# Fitting an antibody to a phage-related DNA binding protein

How can one binding surface suit both oily side chains and flexible, charged lysines? Burying the former releases ordered water, while burying the latter strips away water that needs replacing. An antibody Fv faces this problem on a phage-related DNA binding protein from Lactobacillales. Every structure and outcome here is a computer prediction, with no laboratory measurement behind it.

Target sequence: MLVNLINEKKNKKITSKQIANLLNTREATISDKLNGKSRFSFDEAITIQKVFFPEYKLEYLFKHDE

Starting antibody: VH: QVQLKQSGPGLVAPSQSLSITCTVSGFSMKYYSVSWVRQPPGKGLEWLGVISNNGDTYYNSALKSRLTISKDNSKSQVFLKMNSLQSEDTARYYCASGVNVLRNLDYWGQGTSVTVSA VL: DVLMTQSPLSLPVSLGDQASISCRSSQSLVDDDGFDQLEWYLQKPGQSPKLLIYKADVRYSGVPNRFSGSGSGTDFTLKISRVEAEDLGVYYCFQTRQVPLTFGGGTKLEIK

This is the structural model for those sequences.
């Protein structure tokens, strides 16, 4: 589970729908990746960070708990 | 380090056309939209229109017949064209950008002062 | 089109005062996700506008916490808890719920 990304997404009122649209994928796919059921690719993680969270470090956002 | 730099003429004869170029650096136009906003001297901001990341355009209803917004992704440029200018079109014209899905205007150009004189 | 009405048109203050600026929309700005599509911008003299608040109450990165947004639906407020000289200028609300996107008429914050 990507706890830091989930928290910062909530703080900025960014939706999983908006991330899915950014990455041209489905909301369910984003949910699975946030919850740790599958992984973001490196290019996906960089895109999310640069577009929505430019003030945060990549390693902070995509730190896996458990 | 997103920058929007504007170029274009400052003085326009009545009934002529305005063309302004907005050059974007520091991000990919694949994810960002570019809006145009104008401000007559001493007056408020007026949204003119937007070109989305995928090229769709939307315009201010009152100005729609005279506006064309277009872009060249390979040059990172967005263009505003406005026809049939009158004195009421005298204003500072801005381009402004943000993430397409958020519709925020995070980054603004310096503005282009346009005077329409007889 | 969504009409955005700001009040007051001019707000004279002393430095250190609290300031409160109102924005009303002719239609609800709540989107399908339950968020208000309302933004606040500050334009200082001779400068381009700068984003302060989005989605009614979320401060943009780098904006001081003395700025706060509130409201929902059609009625919105921007508050400045202690006005500083750098806060002077014209404040605009801006709705992003419906195309065409529209600005309010502006509120000039100035020294009395």
């Amino acid at each position: 589970m990507l706890v830091n990304l989930i928290n910062e997404k909530k703080n900025k009122k960014i939706t999983s729908k908006q991330i899915a649209n950014l990455l041209n994928t489905r909301e369910a796919t984003i949910s699975d990746k946030l919850n740790g059921k599958s992984r973001f690719s490196f290019d996906e993680a960089i895109t999310i960070q640069k577009v929505f969270f430019p003030e945060y470090k990549l390693e902070y956002l995509f730190k896996h708990d458990e | 380090q997103v920058q929007l730099k504007q170029s274009g003429p400052g003085l326009v004869a009545p009934s002529q056309s305005l063309s302004i170029t907005c050059t974007v650096s520091g991000f990919s136009m694949k994810y960002y939209s570019v809006s145009w906003v104008r401000q007559p001297p001493g007056k408020g901001l007026e949204w003119l229109g937007v070109i989305s990341n995928n090229g769709d355009t939307y315009y201010n209803s009152a100005l729609k017949s005279r506006l064309t917004i277009s872009k060249d992704n390979s040059k990172s440029q967005v263009f505003l064209k406005m026809n049939s200018l009158q004195s009421e079109d005298t204003a500072r014209y801005y381009c402004a950008s943000g993430v397409n899905v958020l519709r925020n205007l995070d980054y603004w150009g310096q503005g282009t002062s346009v005077t329409v004189s007889a | 089109d969504v009409l955005m009405t700001q009040s007051p048109l001019s707000l004279p203050v002393s430095l250190g005062d609290q300031a409160s600026i109102s924005c009303r929309s002719s239609q609800s700005l709540v989107d399908d996700d339950g968020f208000d599509q309302l933004e606040w911008y500050l334009q200082k003299p001779g400068q381009s506008p700068k984003l302060l608040i989005y989605k009614a109450d979320v401060r943009y990165s780098g904006v001081p916490n003395r700025f706060s947004g509130s409201g929902s639906g059609t009625d919105f407020t921007l508050k400045i808890s202690r006005v500083e000289a750098e806060d002077l200028g014209v404040y605009y609300c801006f709705q992003t719920r419906q195309v065409p996107l529209t600005f309010g008429g502006g509120t000039k914050l100035e020294i009395k």

Numbering is sequential along each chain. Residues marked VH or VL belong to the antibody, and all others to the target. Each variant is made from, and compared with, the baseline, the best design so far.

## CDR-H3 and CDR-L2

VH Val101, in CDR-H3, rests against the target's Gln18 and Phe52. Does glutamine in place of Val101 weaken or strengthen the predicted association?

Result: Strengthens it, and this becomes the baseline. Glutamine keeps the Gln18 contact and leaves Phe52. Its amide may suit the polar side of that helix.

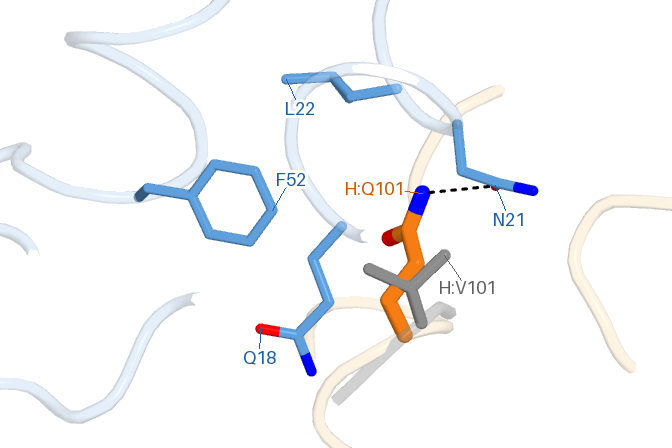
Glutamine in place of VH Val101 near Gln18, Asn21 and Phe52, with the old side chain gray, the new orange and target residues blue. In every panel, a dashed line is a polar contact in that particular model; a bond that most other predictions lack is treated as absent in the text.

Next come aspartate in place of VH Tyr58, which has no steady contact, and arginine in place of VL Ser61, which grazes Glu55. Is the prediction better, worse or a tie?

Result: Better, and both edits carry forward. VH Asp58 makes no lasting contact, while VL Arg61 lies against Pro54 and Glu55, despite the like charge of Lys12 nearby. Its reach may help, though the edits share the credit.

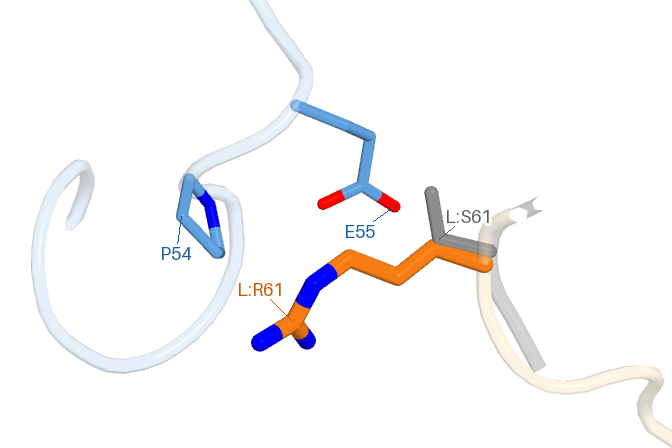
Arginine in place of VL Ser61, with Pro54 and Glu55.

## CDR-L1, CDR-H1 and neighboring loops

VL Asp33, in CDR-L1, touches Thr15. In what direction, if any, would threonine in place of Asp33 move predicted binding?

Result: Sharply downward. Threonine still touches Thr15, so contacts do not explain the drop. Negative charge may matter beside this lysine-rich stretch.

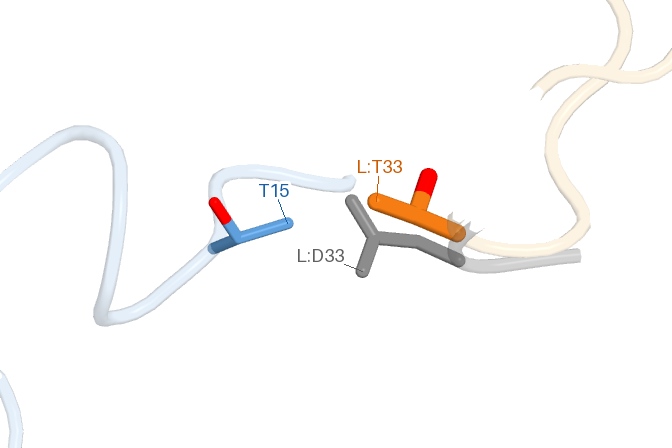
Threonine in place of VL Asp33, with Thr15.

VH Tyr31 covers Leu22, Thr47 and Val51, and VL Asp57 forms a salt bridge with Lys13. Do phenylalanine in place of Tyr31 and threonine in place of Asp57 weaken or strengthen the modelled association?

Result: They weaken it. Phenylalanine keeps the same partners, while threonine offers Lys13 a neutral hydrogen bond. The lost charge pair is a plausible cause, but the missing tyrosine hydroxyl could also count.

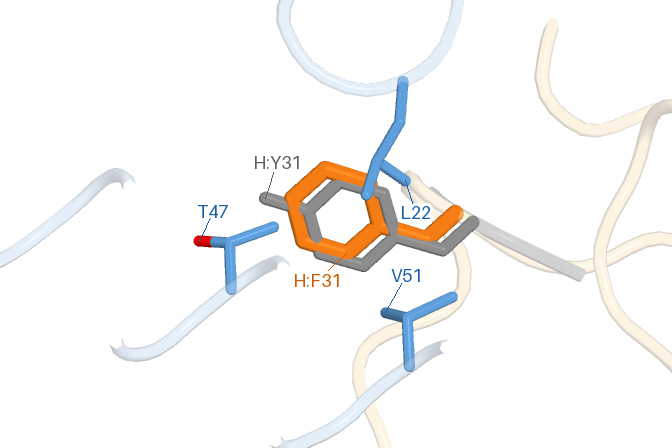
Phenylalanine in place of VH Tyr31, with Leu22, Thr47 and Val51.

VL Val99, in CDR-L3, has no steady target contact. Would you tag the prediction for alanine in place of Val99 better, worse or a tie?

Result: A tie, so the baseline stands. Alanine makes no steady contact either, which probably explains the indifference.

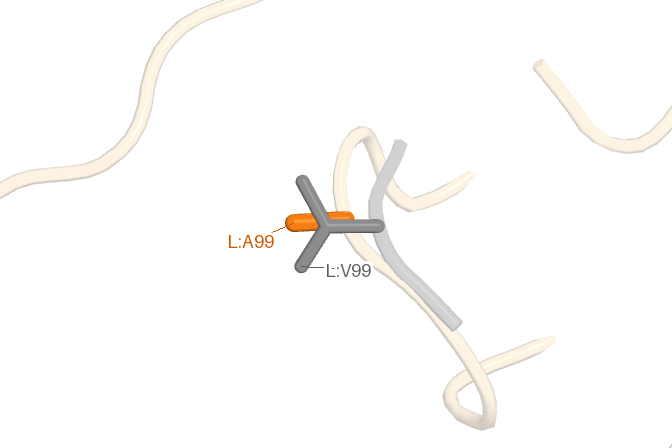
Alanine in place of VL Val99, with no target residue close enough to draw.

VH Val99 touches Val51 and Phe52, VL Asp33 touches Thr15, and VL Phe35 and Asp57 meet Lys13. Which way does predicted binding move with isoleucine in place of Val99, serine in place of Asp33, tyrosine in place of Phe35 and glycine in place of Asp57?

Result: Far downward, leaving no reliable bound structure. Removing two acids near the lysines may contribute, but no single edit can be blamed.

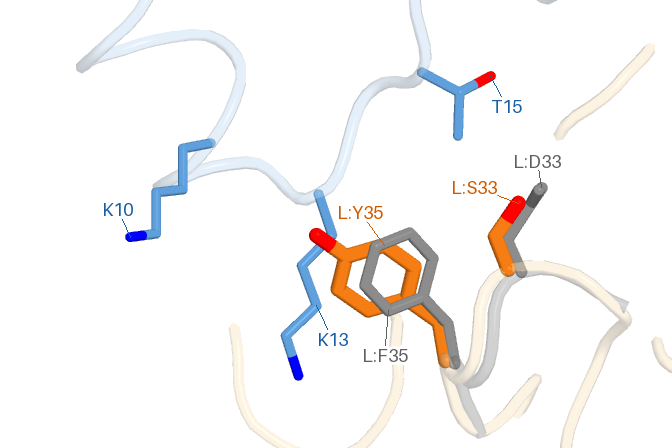
Tyrosine in place of VL Phe35 and serine in place of VL Asp33, laid onto the baseline's pose beside Lys10, Lys13 and Thr15.

## The rim and the hydrophobic patch

VL Arg61 lies against Pro54 and Glu55. Does lysine in place of Arg61 weaken or strengthen the computed association?

Result: Weakens it. Lysine only brushes those residues. Since the charge is unchanged, arginine's longer reach and broad, flat tip are the likely advantage.

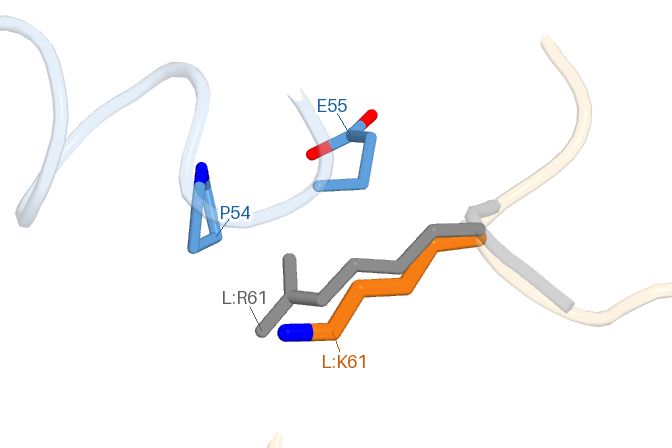
Lysine in place of VL Arg61, with Pro54 and Glu55.

VH Tyr32 skims Lys50 and Val51, while VH Val99 meets Val51 and Phe52. With tryptophan in place of Tyr32 and isoleucine in place of Val99, is the prediction better, worse or tied?

Result: Worse. Tryptophan finds no steady contact and isoleucine gains no partners, so the extra bulk may fit poorly.

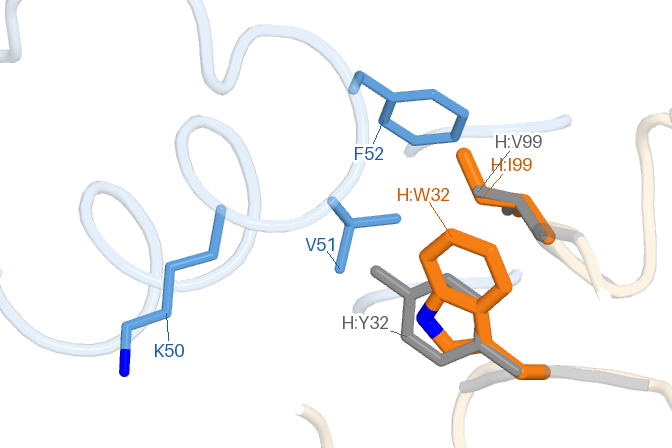
Tryptophan in place of VH Tyr32 and isoleucine in place of VH Val99, with Lys50, Val51 and Phe52.

In the baseline, VH Gln101 now touches Asn21, and VL Arg61 meets Pro54 and Glu55. Where do valine in place of Gln101 and serine in place of Arg61 send predicted binding?

Result: Downward. Valine returns to Gln18 and Phe52, with a backbone hydrogen bond to Gln18, while serine hardly reaches Glu55. Both reversions shorten side chains, which may account for the loss.

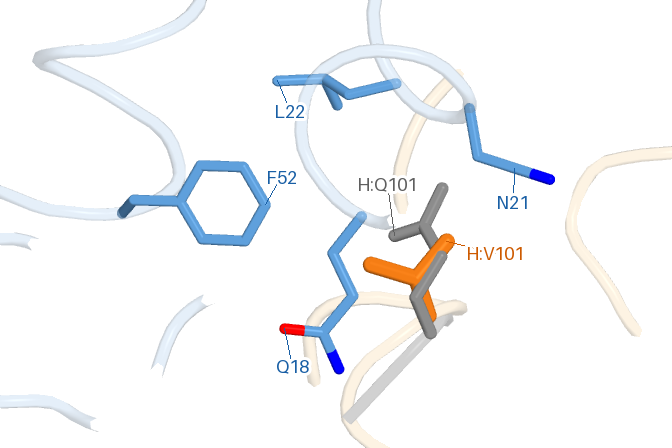
Valine in place of VH Gln101, with Gln18, Asn21 and Phe52.

VL Phe35 lies against Lys13. Does asparagine in place of Phe35, together with valine in place of VH Gln101 beside Asn21, weaken or strengthen the predicted association?

Result: Weakens it. Asparagine only grazes Lys13 and Thr15. Valine again meets Gln18 and Phe52, and VL Lys55 gains a hydrogen bond to Gln18, but VH Val99 loses Phe52. Both edits plausibly cost something.

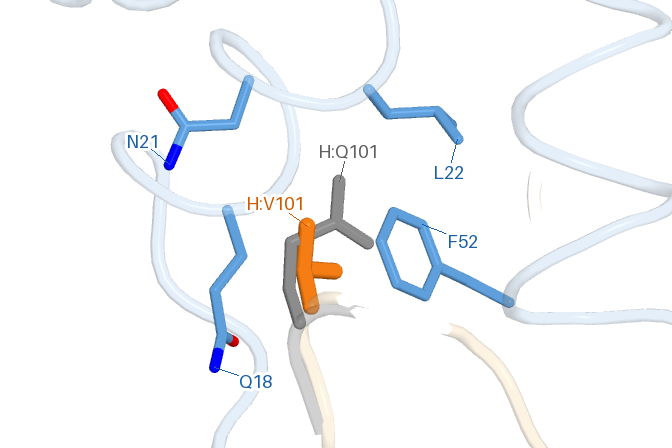
Valine in place of VH Gln101, with Gln18, Asn21, Leu22 and Phe52.

## Across both chains

VH Tyr31 and Val99 cover the patch around Val51, VH Gln101 touches Asn21, and framework residue VL Tyr54 brushes Lys12. Consider glycine in place of Tyr31, leucine in place of both Val99 and Gln101, and arginine in place of Tyr54. Is the prediction better, worse or a tie?

Result: Much worse, with no dependable binding arrangement. Losing a ring and adding positive charge near Lys12 are both suspects.

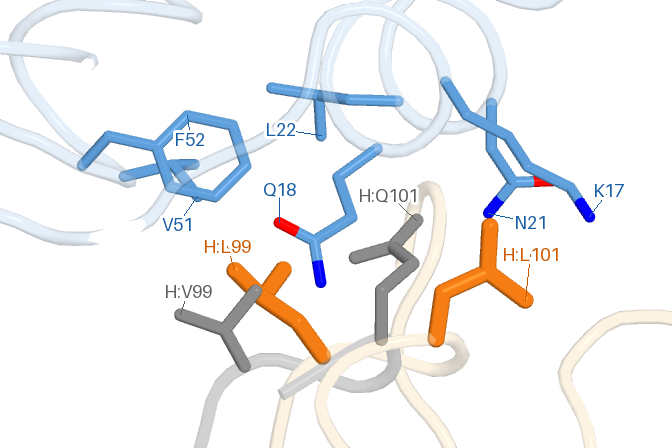
Leucine in place of VH Val99 and VH Gln101, with Gln18, Asn21, Val51 and Phe52.

VH Gln101 meets Asn21, and VL Arg61 meets Pro54 and Glu55. In what direction do proline in place of Gln101 and serine in place of Arg61 move modelled binding?

Result: Steeply downward. Both hardly touch the target. VH Tyr31 also loses Val51, and VL Lys55 loses a backbone hydrogen bond to Lys13. Valine with the same serine cost less, suggesting that proline's rigid backbone distorts CDR-H3.

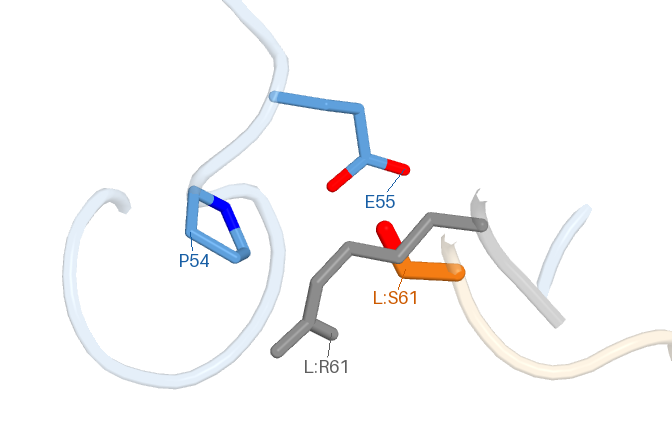
Serine in place of VL Arg61, with Pro54 and Glu55.

VH Tyr31 covers Leu22, Thr47 and Val51, and VL Asp57 pairs with Lys13. Do aspartate in place of Tyr31 and serine in place of Asp57 weaken or strengthen the expected association?

Result: They weaken it greatly, and no convincing complex emerges. A charge facing the oily patch and a lost salt bridge could each hurt.

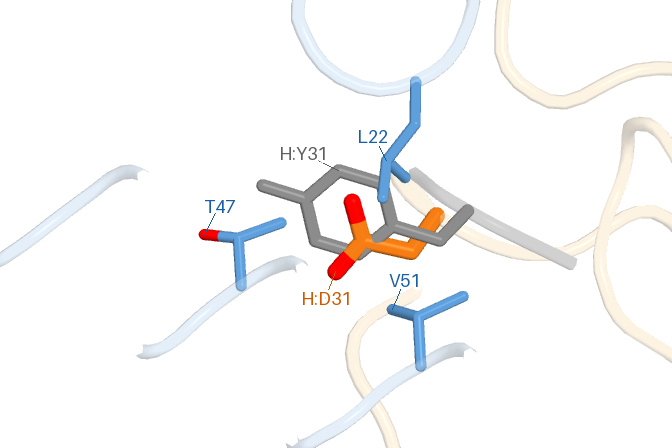
Aspartate in place of VH Tyr31, with Leu22, Thr47 and Val51.

The next variant has leucine in place of VH Phe27, aspartate in place of VH Ser52, serine in place of VH Asn100 and alanine in place of VL Val99. None of the old residues steadily touches the target. Is the prediction better, worse or tied?

Result: Better, and all four enter the baseline. The new residues make no steady contact either, but VH Gln101 gains a hydrogen bond to the Gln18 backbone, while VL Arg61 loses Pro54. Altered loop shape may be responsible; the alanine alone made little difference earlier.

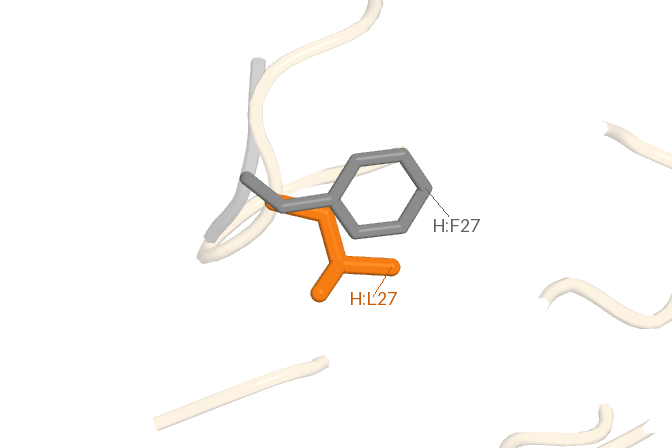
Leucine in place of VH Phe27, with no target residue close enough to draw.

## Around Lys13 and Phe52

VL Phe35 rests against Lys13. Which way does aspartate in place of Phe35 move predicted binding?

Result: Far downward. Despite its opposite charge, aspartate scarcely touches Lys13. VL Tyr54 and Val58 gain contacts with Lys12, but VH Gln101 loses a hydrogen bond to Asn21 and VL Asp33 leaves Thr15. The ring probably supports the lysine's hydrocarbon stem.

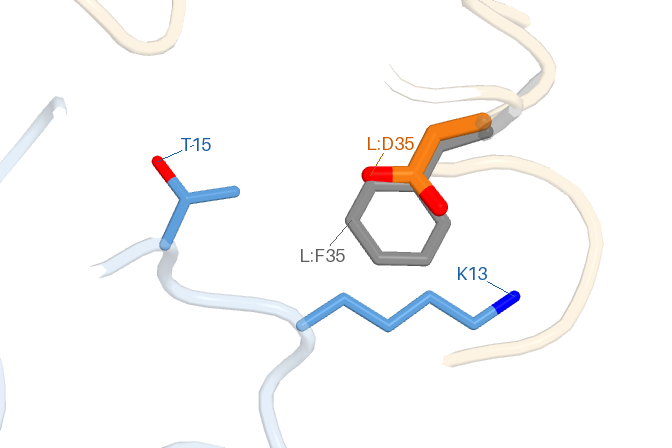
Aspartate in place of VL Phe35, with Lys13 and Thr15.

VH Tyr31 covers the oily patch, VH Gln101 hydrogen-bonds to Gln18 and Asn21, VH Leu102 touches Phe52, and VL Phe35 meets Lys13. Do leucine in place of Tyr31, tyrosine in place of Gln101, glutamate in place of Leu102 and tryptophan in place of Phe35 weaken or strengthen the computed association?

Result: They weaken it severely, leaving the antibody's placement uncertain. Charge beside Phe52 may be costly, but four contacts change at once.

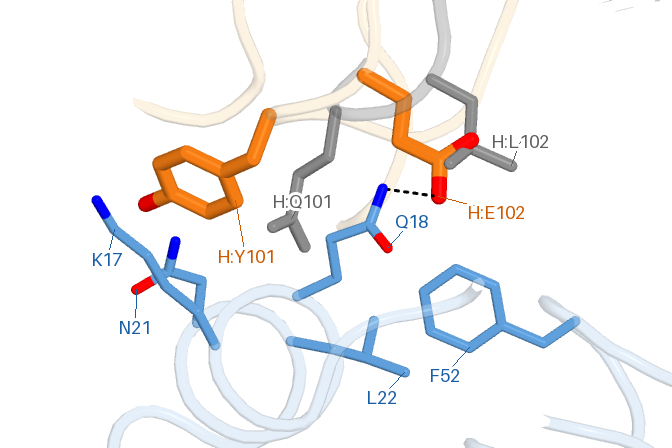
Tyrosine in place of VH Gln101 and glutamate in place of VH Leu102, with Gln18, Asn21 and Phe52.

VH Leu102 touches Phe52, and VL Tyr54 brushes Lys12. With phenylalanine in place of Leu102 and valine in place of Tyr54, is the prediction better, worse or a tie?

Result: Better, and both are kept. Phenylalanine spans Ile14, Gln18 and Phe52, VH Tyr32 settles against Val51, and valine has no steady contact. Broader packing by the ring is a likely reason, though neither edit is tested alone.

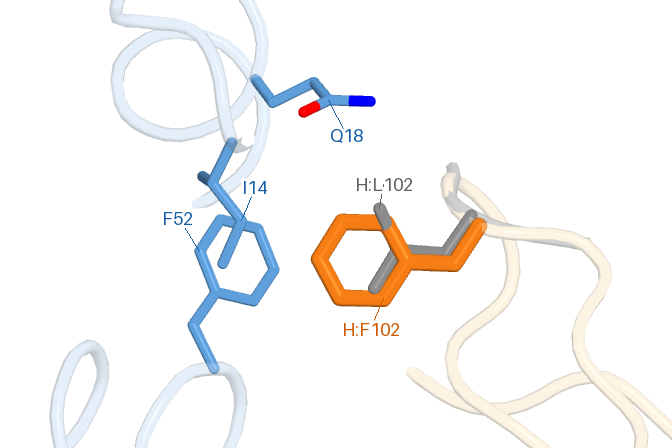
Phenylalanine in place of VH Leu102, with Ile14, Gln18 and Phe52.

## What this target wants

This last baseline is the best design overall, predicted to bind far better than the start, with a confidently modelled interface.

Final antibody: VH: QVQLKQSGPGLVAPSQSLSITCTVSGLSMKYYSVSWVRQPPGKGLEWLGVIDNNGDTDYNSALKSRLTISKDNSKSQVFLKMNSLQSEDTARYYCASGVSQFRNLDYWGQGTSVTVSA VL: DVLMTQSPLSLPVSLGDQASISCRSSQSLVDDDGFDQLEWYLQKPGQSPKLLIVKADVRYRGVPNRFSGSGSGTDFTLKISRVEAEDLGVYYCFQTRQAPLTFGGGTKLEIK

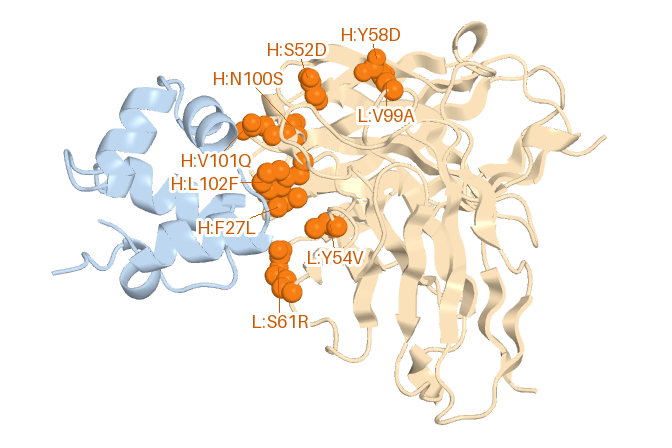
The final complex, with the target pale blue, the antibody pale orange and side chains that differ from the start as orange spheres.

The predictions favor hydrophobic cover for the target's helical patch: VH Tyr31 over Leu22, Thr47 and Val51, VH Tyr32 and a compact VH Val99 at Val51, and VH Phe102 between Ile14 and Phe52. Beside these, they favor glutamine at VH 101, hydrogen-bonding to Gln18 and Asn21.

Lys13 appears to want both packing and charge, from the ring of VL Phe35 and the salt bridge of VL Asp57, supported by VL Val58 and backbone hydrogen bonds with VL Lys55. Aspartate is preferred at VL 33, and arginine at VL 61.

The predictions disfavor small polar residues at VL 35 and, judging only from combined edits, loss of the acid at VL 57, proline at VH 101, added bulk at VH 32 or 99, and acids facing the hydrophobic patch.